Scientist: How does a nanobody grip a surface that mixes small hydrophobic side chains, exposed backbone and scattered charges? That is the problem at this site on a mycobacterial deazaflavin-dependent nitroreductase family protein.

The target sequence is MPDESPSAEYRWAPPDLDELKKSAVGDAPSSTAINDDTIQQFRANNGAIVQGLFAGMRGLLLHTVGAKSGAPRVTPLYRFDFEERWHVVGADGGSPKAPAWVHNLRAVTQACVEVGSNTGTGTTIHEVRVRELSEPERRRVWNALRQEIPHVDRFQANTKRVIPIFELSRA

The starting nanobody is QVQLQESGGGLVQAGGSLRLSCAASGSISSDASVGWYRQAPGKQRELVAVILLTIIRYADSVKGRFTISRDNAKNTVYLQMDSLRPEDTAVYYCNAQWVYDSDEQYWGQGTQVTVSS

Predicted complex (target, then binder):
């Protein structure tokens, strides 16, 4: 009797850098428009994203504010659940520059995230403590992450920056 | 449509305190960022403090001296300003910004804060 079944997460593959670029070309939705559609789905479907570039992603919505502008931002992110903690990964498909939310998280020790509601509809907002993982911890968590999302090794190979992992723990 | 009205400005001696209030004429959703900005004569307007949900950020120049807070029942955001310095002299503006409606933001008319030495 075979003793392996693929995990539920093998059905989702994060978009690579080429796929992200293609979706932003011409009249394709901009990154903001893709985020808005993803956010609407997430909120409407108890955290599920059912169509588009991020369909099937287990995620969260990260709330940040600009350090100088004060402008609010909501960013849908892949959520890696490991050892009863949430983690977010600053890969952005292997882009050579860190996404803006990474810079925002480096500036804080607390953040707000939305996740699917335990009551079956909508989302719940949580205050979380934010910790960027040290290099040894990052490597340990990365080893677990690659088993769920093998694509992350290719993303790291596509950039010289060390792709950060942030641990998010509920207060 | 939301209108913002600042109050609580005035003249105060260095080392003193003021509390600014920003009252909204309508409901502000919990996912709007509401903040205080200031503009001194001849300078650009700068962020002083902002609150979004439980996220609070301060300009480095005011950390430890200023405290932003929100009372959702009163649709009001406060800026408690302690240990005031002459360089805090400026017009202080309240602002509310939303992510979802990309151009939707509202400014108050401002309240003058003057700190004498």
């Amino acid at each position: 009797m075979p003793d392996e079944s693929p995990s539920a997460e093998y059905r989702w593959a994060p978009p690579d850098l080429d796929e992200l670029k293609k979706s932003a070309v011409g009249d394709a939705p901009s990154s903001t428009a893709i985020n808005d559609d993803t956010i609407q789905q997430f909120r409407a479907n108890n955290g599920a994203i059912v169509q588009g570039l991020f369909a099937g992603m287990r995620g969260l919505l990260l709330h940040t504010v600009g350090a100088k502008s004060g402008a609010p931002r909501v960013t849908p992110l892949y959520r890696f659940d490991f050892e009863e903690r949430w983690h977010v990964v600053g890969a952005d498909g292997g882009s050579p520059k860190a996404p803006a939310w990474v810079h925002n998280l480096r500036a804080v020790t607390q953040a707000c995230v939305e996740v699917g509601s335990n009551t079956g509809t909508g989302t719940t907002i949580h205050e979380v403590r934010v910790r960027e993982l040290s290099e040894p911890e990052r490597r340990r968590v990365w080893n677990a992450l690659r088993q769920e999302i093998p694509h992350v090794d290719r993303f790291q190979a596509n950039t010289k920056r060390v792709i950060p992992i942030f641990e998010l723990s509920r207060a | 449509q939301v209108q913002l009205q600042e109050s609580g400005g005035g003249l105060v001696q260095a080392g003193g305190s003021l509390r600014l209030s920003c009252a909204a004429s309508g409901s502000i959703s919990s996912d709007a960022s509401v903040g205080w900005y200031r503009q001194a004569p001849g300078k650009q307007r700068e962020l002083v403090a902002v609150i979004l949900l439980t996220i609070i950020r301060y300009a480095d120049s005011v950390k430890g001296r200023f405290t932003i807070s929100r009372d959702n029942a009163k649709n009001t955001v406060y800026l408690q300003m302690d240990s005031l310095r002459p360089e805090d002299t400026a017009v202080y503006y309240c602002n509310a910004q939303w992510v979802y409606d990309s151009d939707e933001q509202y400014w108050g008319q401002g309240t003058q804060v003057t700190v004498s030495s």

Colleague: It has to cover nonpolar surface while leaving polar groups a partner or access to water. Every structure and outcome here is computed, with each effect inferred by comparing modelled interfaces, so nothing is measured. Numbering runs sequentially along each chain, without an antibody scheme.

Scientist: Where does the binder sit to begin with?

Colleague: Its CDR2 lies across target strand residues including H63, V65 and C112. Binder S33, Y37 and Q97 hydrogen-bond to the target backbone at S69 and G70, while CDR3 reaches P72 to V74 and the helix bearing D36. Each round compares swaps in the binder with the parent, the best design so far.

Scientist: What happens with L53R+Y100D, in CDR2 and CDR3?

Colleague: Predicted affinity rises, and this becomes the parent. R53 keeps leucine's contacts with target C112 and I125 but leaves H63. Y100 rests against target D36, whereas D100 has no lasting contact. Elsewhere, binder T54 gains target E127, I55 gains A111 and R57 gains A107. CDR2 may be settling more snugly, but neither swap can be credited alone.

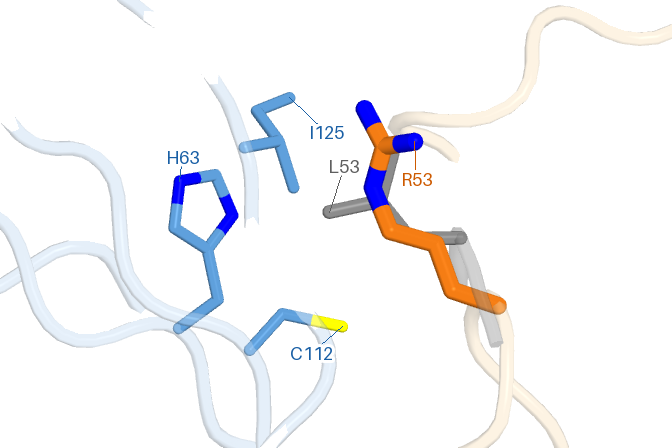
L53R beside target H63, C112 and I125, with the old side chain gray, the new one orange and target residues blue. Here and below, any dashes link polar atoms that lie close in one sampled model; some don't hold up in repeat predictions, and the text doesn't count them.

Scientist: How about Q97R, in CDR3?

Colleague: The predicted effect is negative, so Q97 stays. Arginine touches target A71 and P72 just as glutamine does, while binder V50 loses target G70. A longer, charged side chain may sit awkwardly against this turn, with no acidic partner among its contacts.

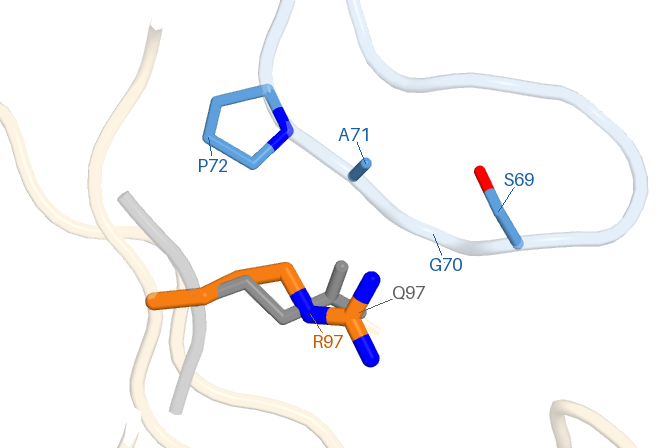
Q97R with target S69, G70, A71 and P72.

Scientist: And V50S+T54G, both in CDR2?

Colleague: By the model, that design is far less likely to bind, and it is dropped. In the parent, V50 lies against target V65 and G70, and T54 against E127. The variant has no reliable placement, so its contacts are unknown. Serine gives up nonpolar surface and glycine loosens the backbone, and either could be responsible.

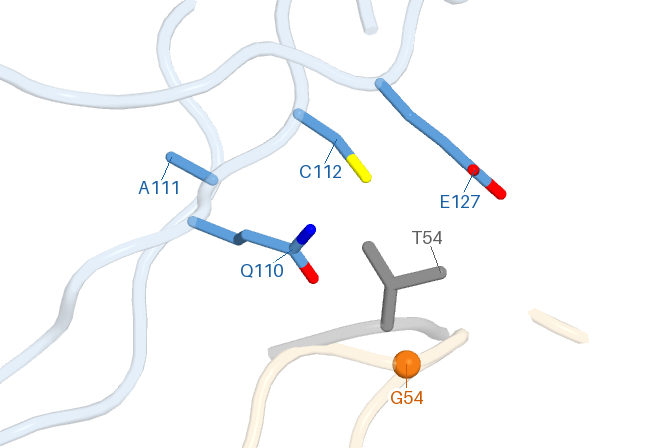
T54G laid onto the parent's pose, near target Q110, A111, C112 and E127.

Scientist: What does T54V do?

Colleague: It raises predicted affinity and is carried forward. Valine keeps threonine's contact with target E127 and adds Q110 and A111, while binder R57 now reaches target N104. The swap replaces a hydroxyl with a methyl at nearly the same size. That probably suits the nonpolar parts of these residues, since even glutamine and glutamate have hydrocarbon stems.

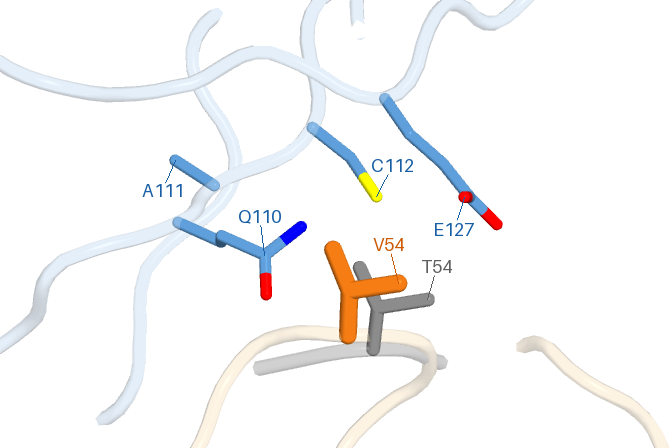
T54V against target Q110, A111, C112 and E127.

Scientist: Over in CDR1, what about S33D?

Colleague: Predicted affinity falls sharply, and the parent stands. S33 hydrogen-bonds to the backbone of target G70 and touches P72, but with aspartate the model cannot settle on a pose. I infer that a larger, charged group fits poorly so close to the backbone, where it would have to shed water.

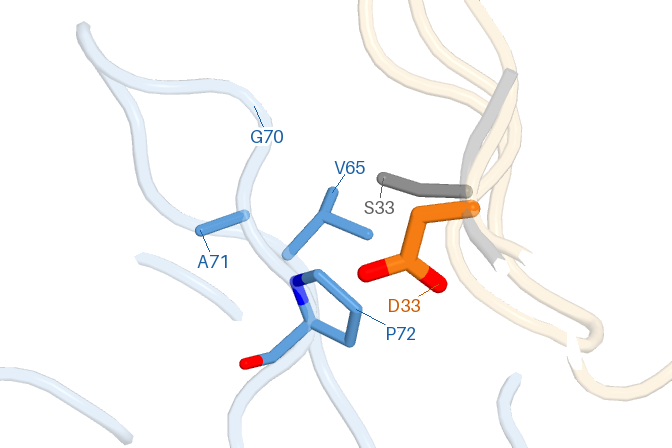
S33D laid onto the parent's pose, near target V65, G70, A71 and P72.

Scientist: How does V99Y fare, in CDR3?

Colleague: The predicted effect is positive, making this the new parent. In the previous one, valine touches only target P72. Tyrosine covers I39, P72, R73 and V74 and hydrogen-bonds to D36. Its ring offers a broad nonpolar face and its hydroxyl a partner for the carboxylate, which plausibly suits this mixed patch.

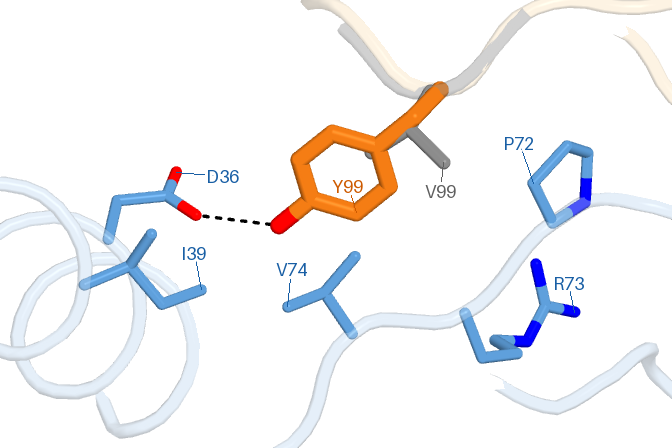
V99Y among target D36, I39, P72, R73 and V74.

Scientist: On that parent, what does Q97R+W98S give?

Colleague: A design less likely to bind, by the model, so neither swap is kept. R97 preserves glutamine's hydrogen bond to the target S69 backbone and its A71 contact, and adds P72. Binder position 98 only grazes P72 as tryptophan or serine. These contacts don't explain the decline, though it agrees with Q97R alone.

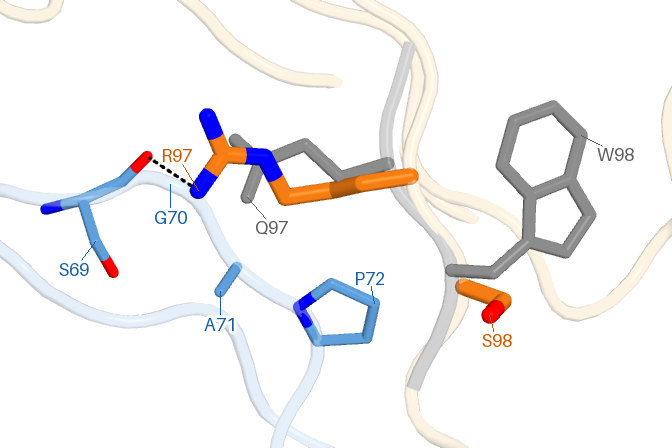
Q97R+W98S near target S69, G70, A71 and P72.

Scientist: And Q97R+Q105D, also within CDR3?

Colleague: Predicted affinity falls, leaving the parent in place. R97 makes the same contacts as Q97, and binder position 105 stays clear of the target either way. Binder Y99, however, trades its hydrogen bond to target D36 for one to H63. That suggests a shift in CDR3, though I can't assign it to either swap.

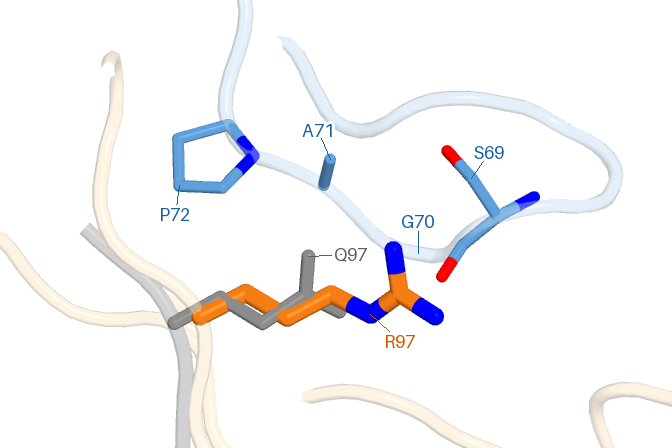
Q97R beside target S69, G70, A71 and P72.

Scientist: What about R57S+Y99L, spanning CDR2 and CDR3?

Colleague: Predicted affinity is about unchanged, and the parent is retained. R57 hydrogen-bonds to target N104 and the V65 backbone and lies against A67 and A107, whereas serine only skims that area. L99 keeps target P72, R73 and V74 but loses I39 and the bond to D36. Binder I55 gains target T64, and Y37 loses its packing against S69.

Scientist: So those hydrogen bonds are dispensable?

Colleague: In this combination they seem to be. Interface hydrogen bonds replace bonds to water, so their net value can be small, and leucine still covers much of the patch. One swap could also be offsetting the other.

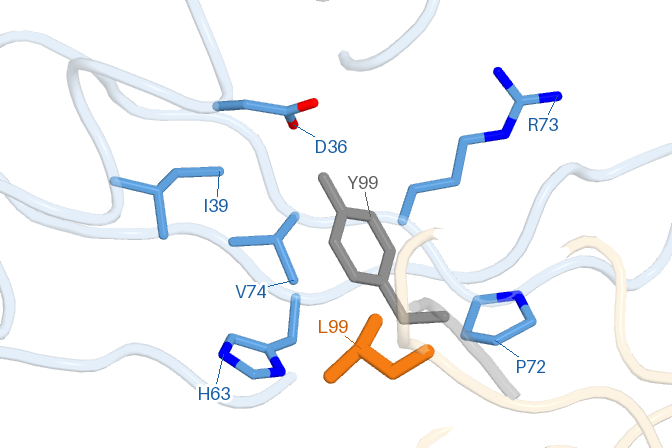
Y99L with target D36, I39, H63, P72, R73 and V74.

Scientist: Within CDR2, how does V50Y+R53A do?

Colleague: The predicted effect is strongly negative, and the pair is discarded. The parent's V50 meets target V65 and G70, and R53 meets C112, but no trustworthy pose emerges for the variant. Tyrosine may be too bulky where valine approaches the target backbone, although trimming the arginine could also contribute.

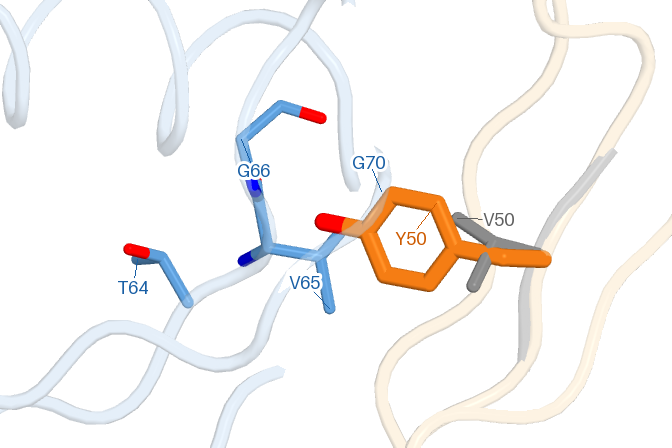
V50Y laid onto the parent's pose, near target T64, V65, G66 and G70.

Scientist: What comes of L52V, in the same loop?

Colleague: A large fall in predicted affinity, so L52 stays. Leucine spans target V65 and P72, while valine reaches only V65. Both are hydrophobic, but valine is shorter and branches closer to the backbone. The position seems to need enough reach to bridge those target residues.

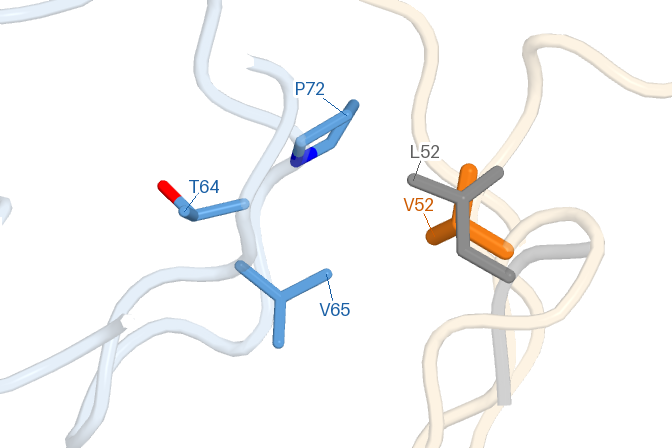
L52V with target T64, V65 and P72.

Scientist: And I55T+R57Y, further along CDR2?

Colleague: The model makes binding much less likely, and the parent holds. I55 covers target H63, V65 and A111, whereas T55 touches V108 and hydrogen-bonds to the Q110 backbone. Y57 keeps target A67 and A107 and bonds to the A67 backbone, but loses V65 and N104. Binder V54 gains target A111. The new polar contacts apparently don't make up for both positions leaving V65, though the swaps can't be separated.

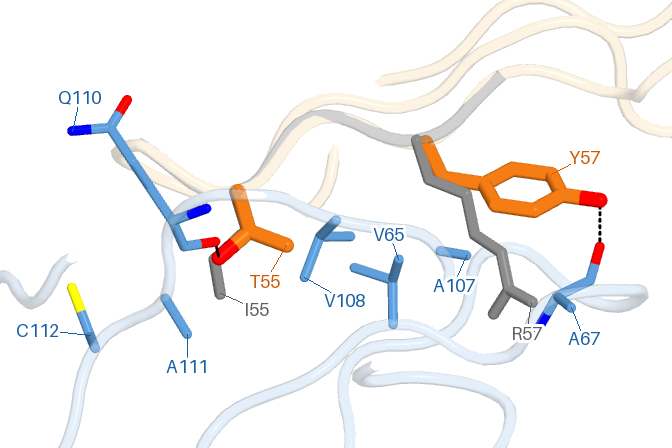
I55T+R57Y among target V65, A67, A107, V108, Q110 and A111.

Scientist: Back in CDR1, what does S33Y do?

Colleague: Predicted affinity drops steeply, and serine is kept. The model finds no dependable pose to replace the one where S33 touches target P72 and bonds to the G70 backbone. Tyrosine has a hydroxyl too, but at the far end of a large ring. Together with S33D, this suggests room for only a small side chain.

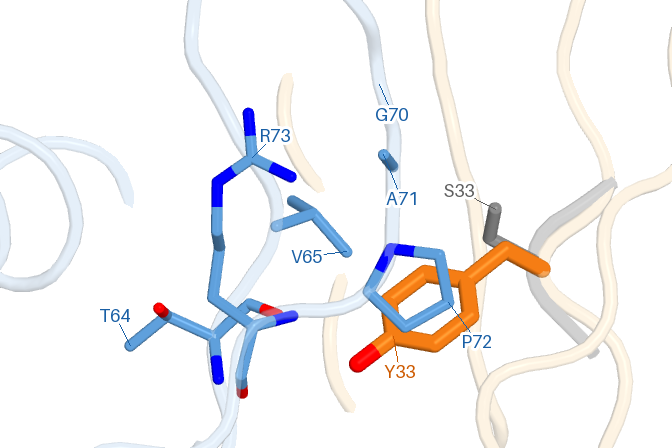
S33Y laid onto the parent's pose, near target V65, G70, A71 and P72.

Scientist: How about L52T+I55T?

Colleague: Its predicted effect is heavily negative, so the parent continues. L52 and I55 both lie on target V65, with leucine extending to P72 and isoleucine to H63 and A111. With threonines, the placement is too uncertain to read. Smaller, more polar side chains probably cover this patch poorly, consistent with L52V, although I55T is not isolated.

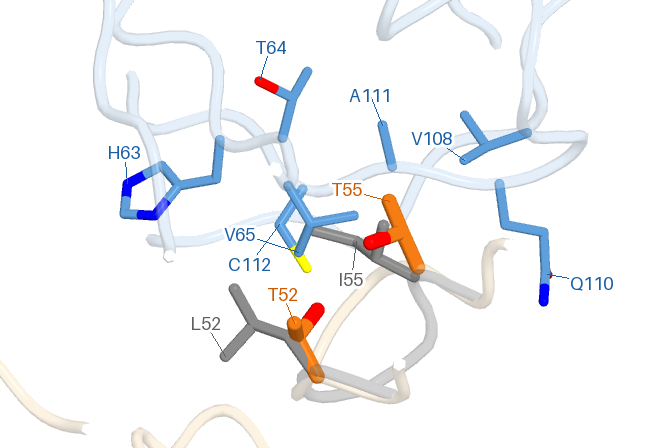
L52T+I55T laid onto the parent's pose, near target H63, T64, V65 and A111.

Scientist: What happens with R57I+Q97Y?

Colleague: This design is far less likely to bind, by the model, and is set aside. I57 touches target V65, A67, A107 and V108 without arginine's hydrogen bonds. Y97 keeps target A71 and adds P72, but loses the bond to S69. Binder V54 and I55 gain target A111 and T64 respectively, while S33 loses P72 and V50 loses G70. Since R57S+Y99L tolerates losing the arginine's bonds, I suspect crowding at the turn, but either swap may matter.

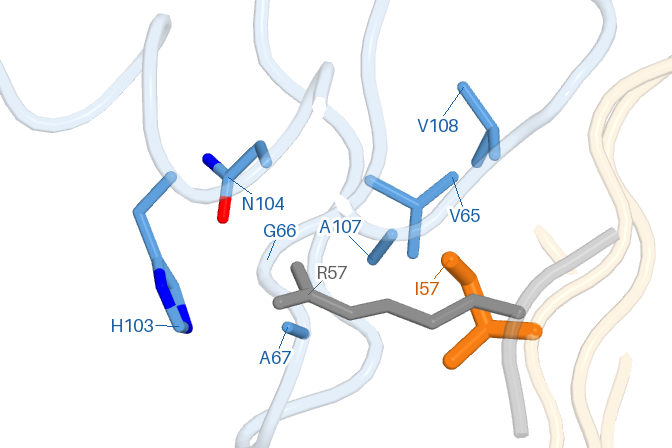
R57I beside target V65, A67, N104, A107 and V108.

Scientist: And R53Y, in CDR2?

Colleague: Predicted affinity falls, so R53 remains. In this parent arginine touches only target C112, while tyrosine adds H63 and I125, much like the starting leucine. The contacts don't account for the result, a reminder that touching more of the target need not improve a prediction.

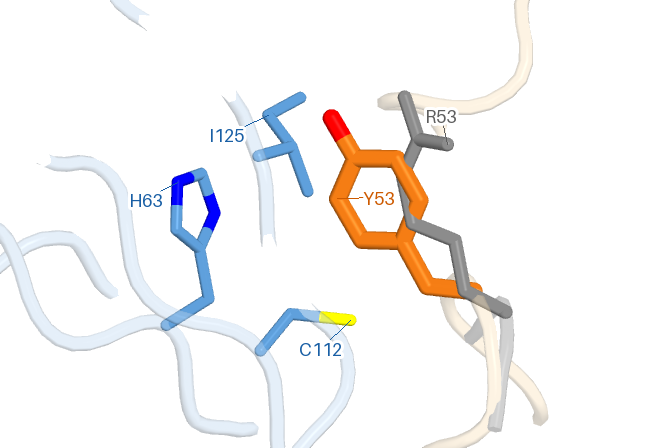
R53Y against target H63, C112 and I125.

Scientist: Next door, what does V54K give?

Colleague: A strongly negative predicted effect, and valine stays. V54 rests on target Q110 and E127, but the lysine variant has no convincing pose. One might expect a salt bridge to E127, yet proximity doesn't ensure suitable geometry. With valine also outranking threonine, this spot appears to prefer a compact nonpolar group.

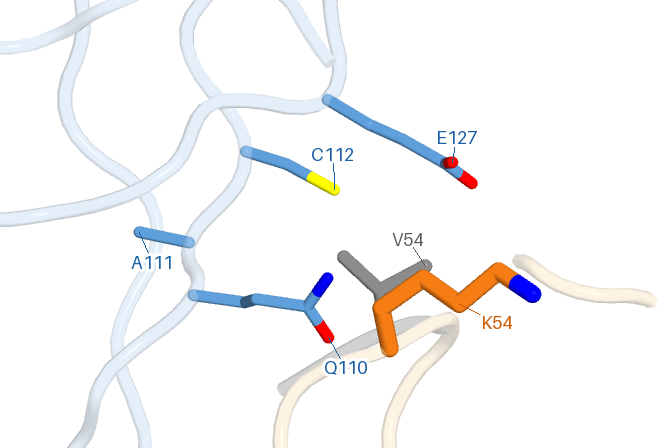
V54K laid onto the parent's pose, near target Q110, A111, C112 and E127.

Scientist: How does Q97V fare?

Colleague: It lowers predicted affinity and is not adopted. Valine keeps target A71 and adds P72, but its side chain cannot replace glutamine's hydrogen bond to the S69 backbone. Binder Y99 also loses target R73. Arginine variants can keep that bond and still fare worse, so glutamine's advantage may combine hydrogen bonding, moderate length and neutrality.

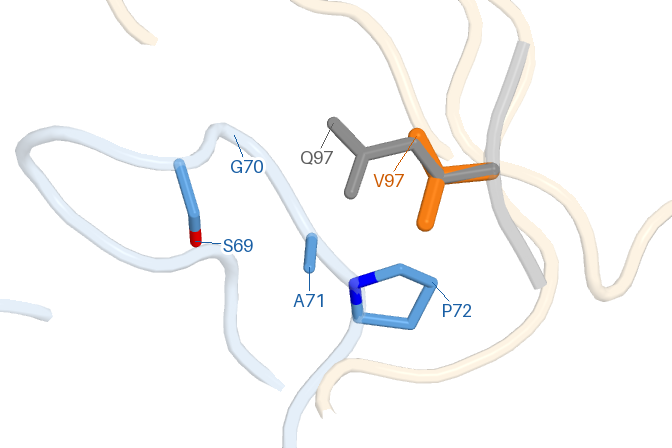
Q97V with target S69, G70, A71 and P72.

Scientist: Which design is best overall?

Colleague: The one carrying L53R+T54V+V99Y+Y100D. It is far more likely to bind than the start, by the model, and its interface is predicted with confidence.

Its sequence is QVQLQESGGGLVQAGGSLRLSCAASGSISSDASVGWYRQAPGKQRELVAVILRVIIRYADSVKGRFTISRDNAKNTVYLQMDSLRPEDTAVYYCNAQWYDDSDEQYWGQGTQVTVSS

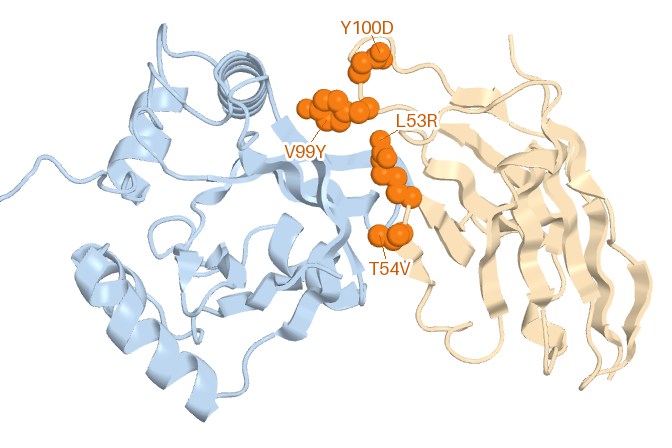
The final complex, with the target pale blue, the binder pale orange and side chains that differ from the start as orange spheres.

Scientist: So what does this target want from a binder?

Colleague: The predictions favor an aliphatic core from binder V50, L52 and I55 around target V65, with L52 long enough to reach P72. The clearest single-swap gains are compact, nonpolar V54 against target Q110 and E127, and Y99 across I39 and P72 to V74. At the target's S69 and G70 backbone, they favor small S33 and neutral Q97, alongside framework Y37 and L47, whose roles are untested.

Binder R53 is preferred to tyrosine, for unclear reasons. R57 and Y99 can give way together to serine and leucine with little predicted change. Binder D101 sits near the like charge of target D36, a possible liability that no swap probes. The predictions argue against bulk or negative charge at binder position 33, shortening 52, lysine at 54 and arginine or valine at 97. More tentatively, from paired swaps, they disfavor small polar residues at 50 or 55 and a large ring at 50.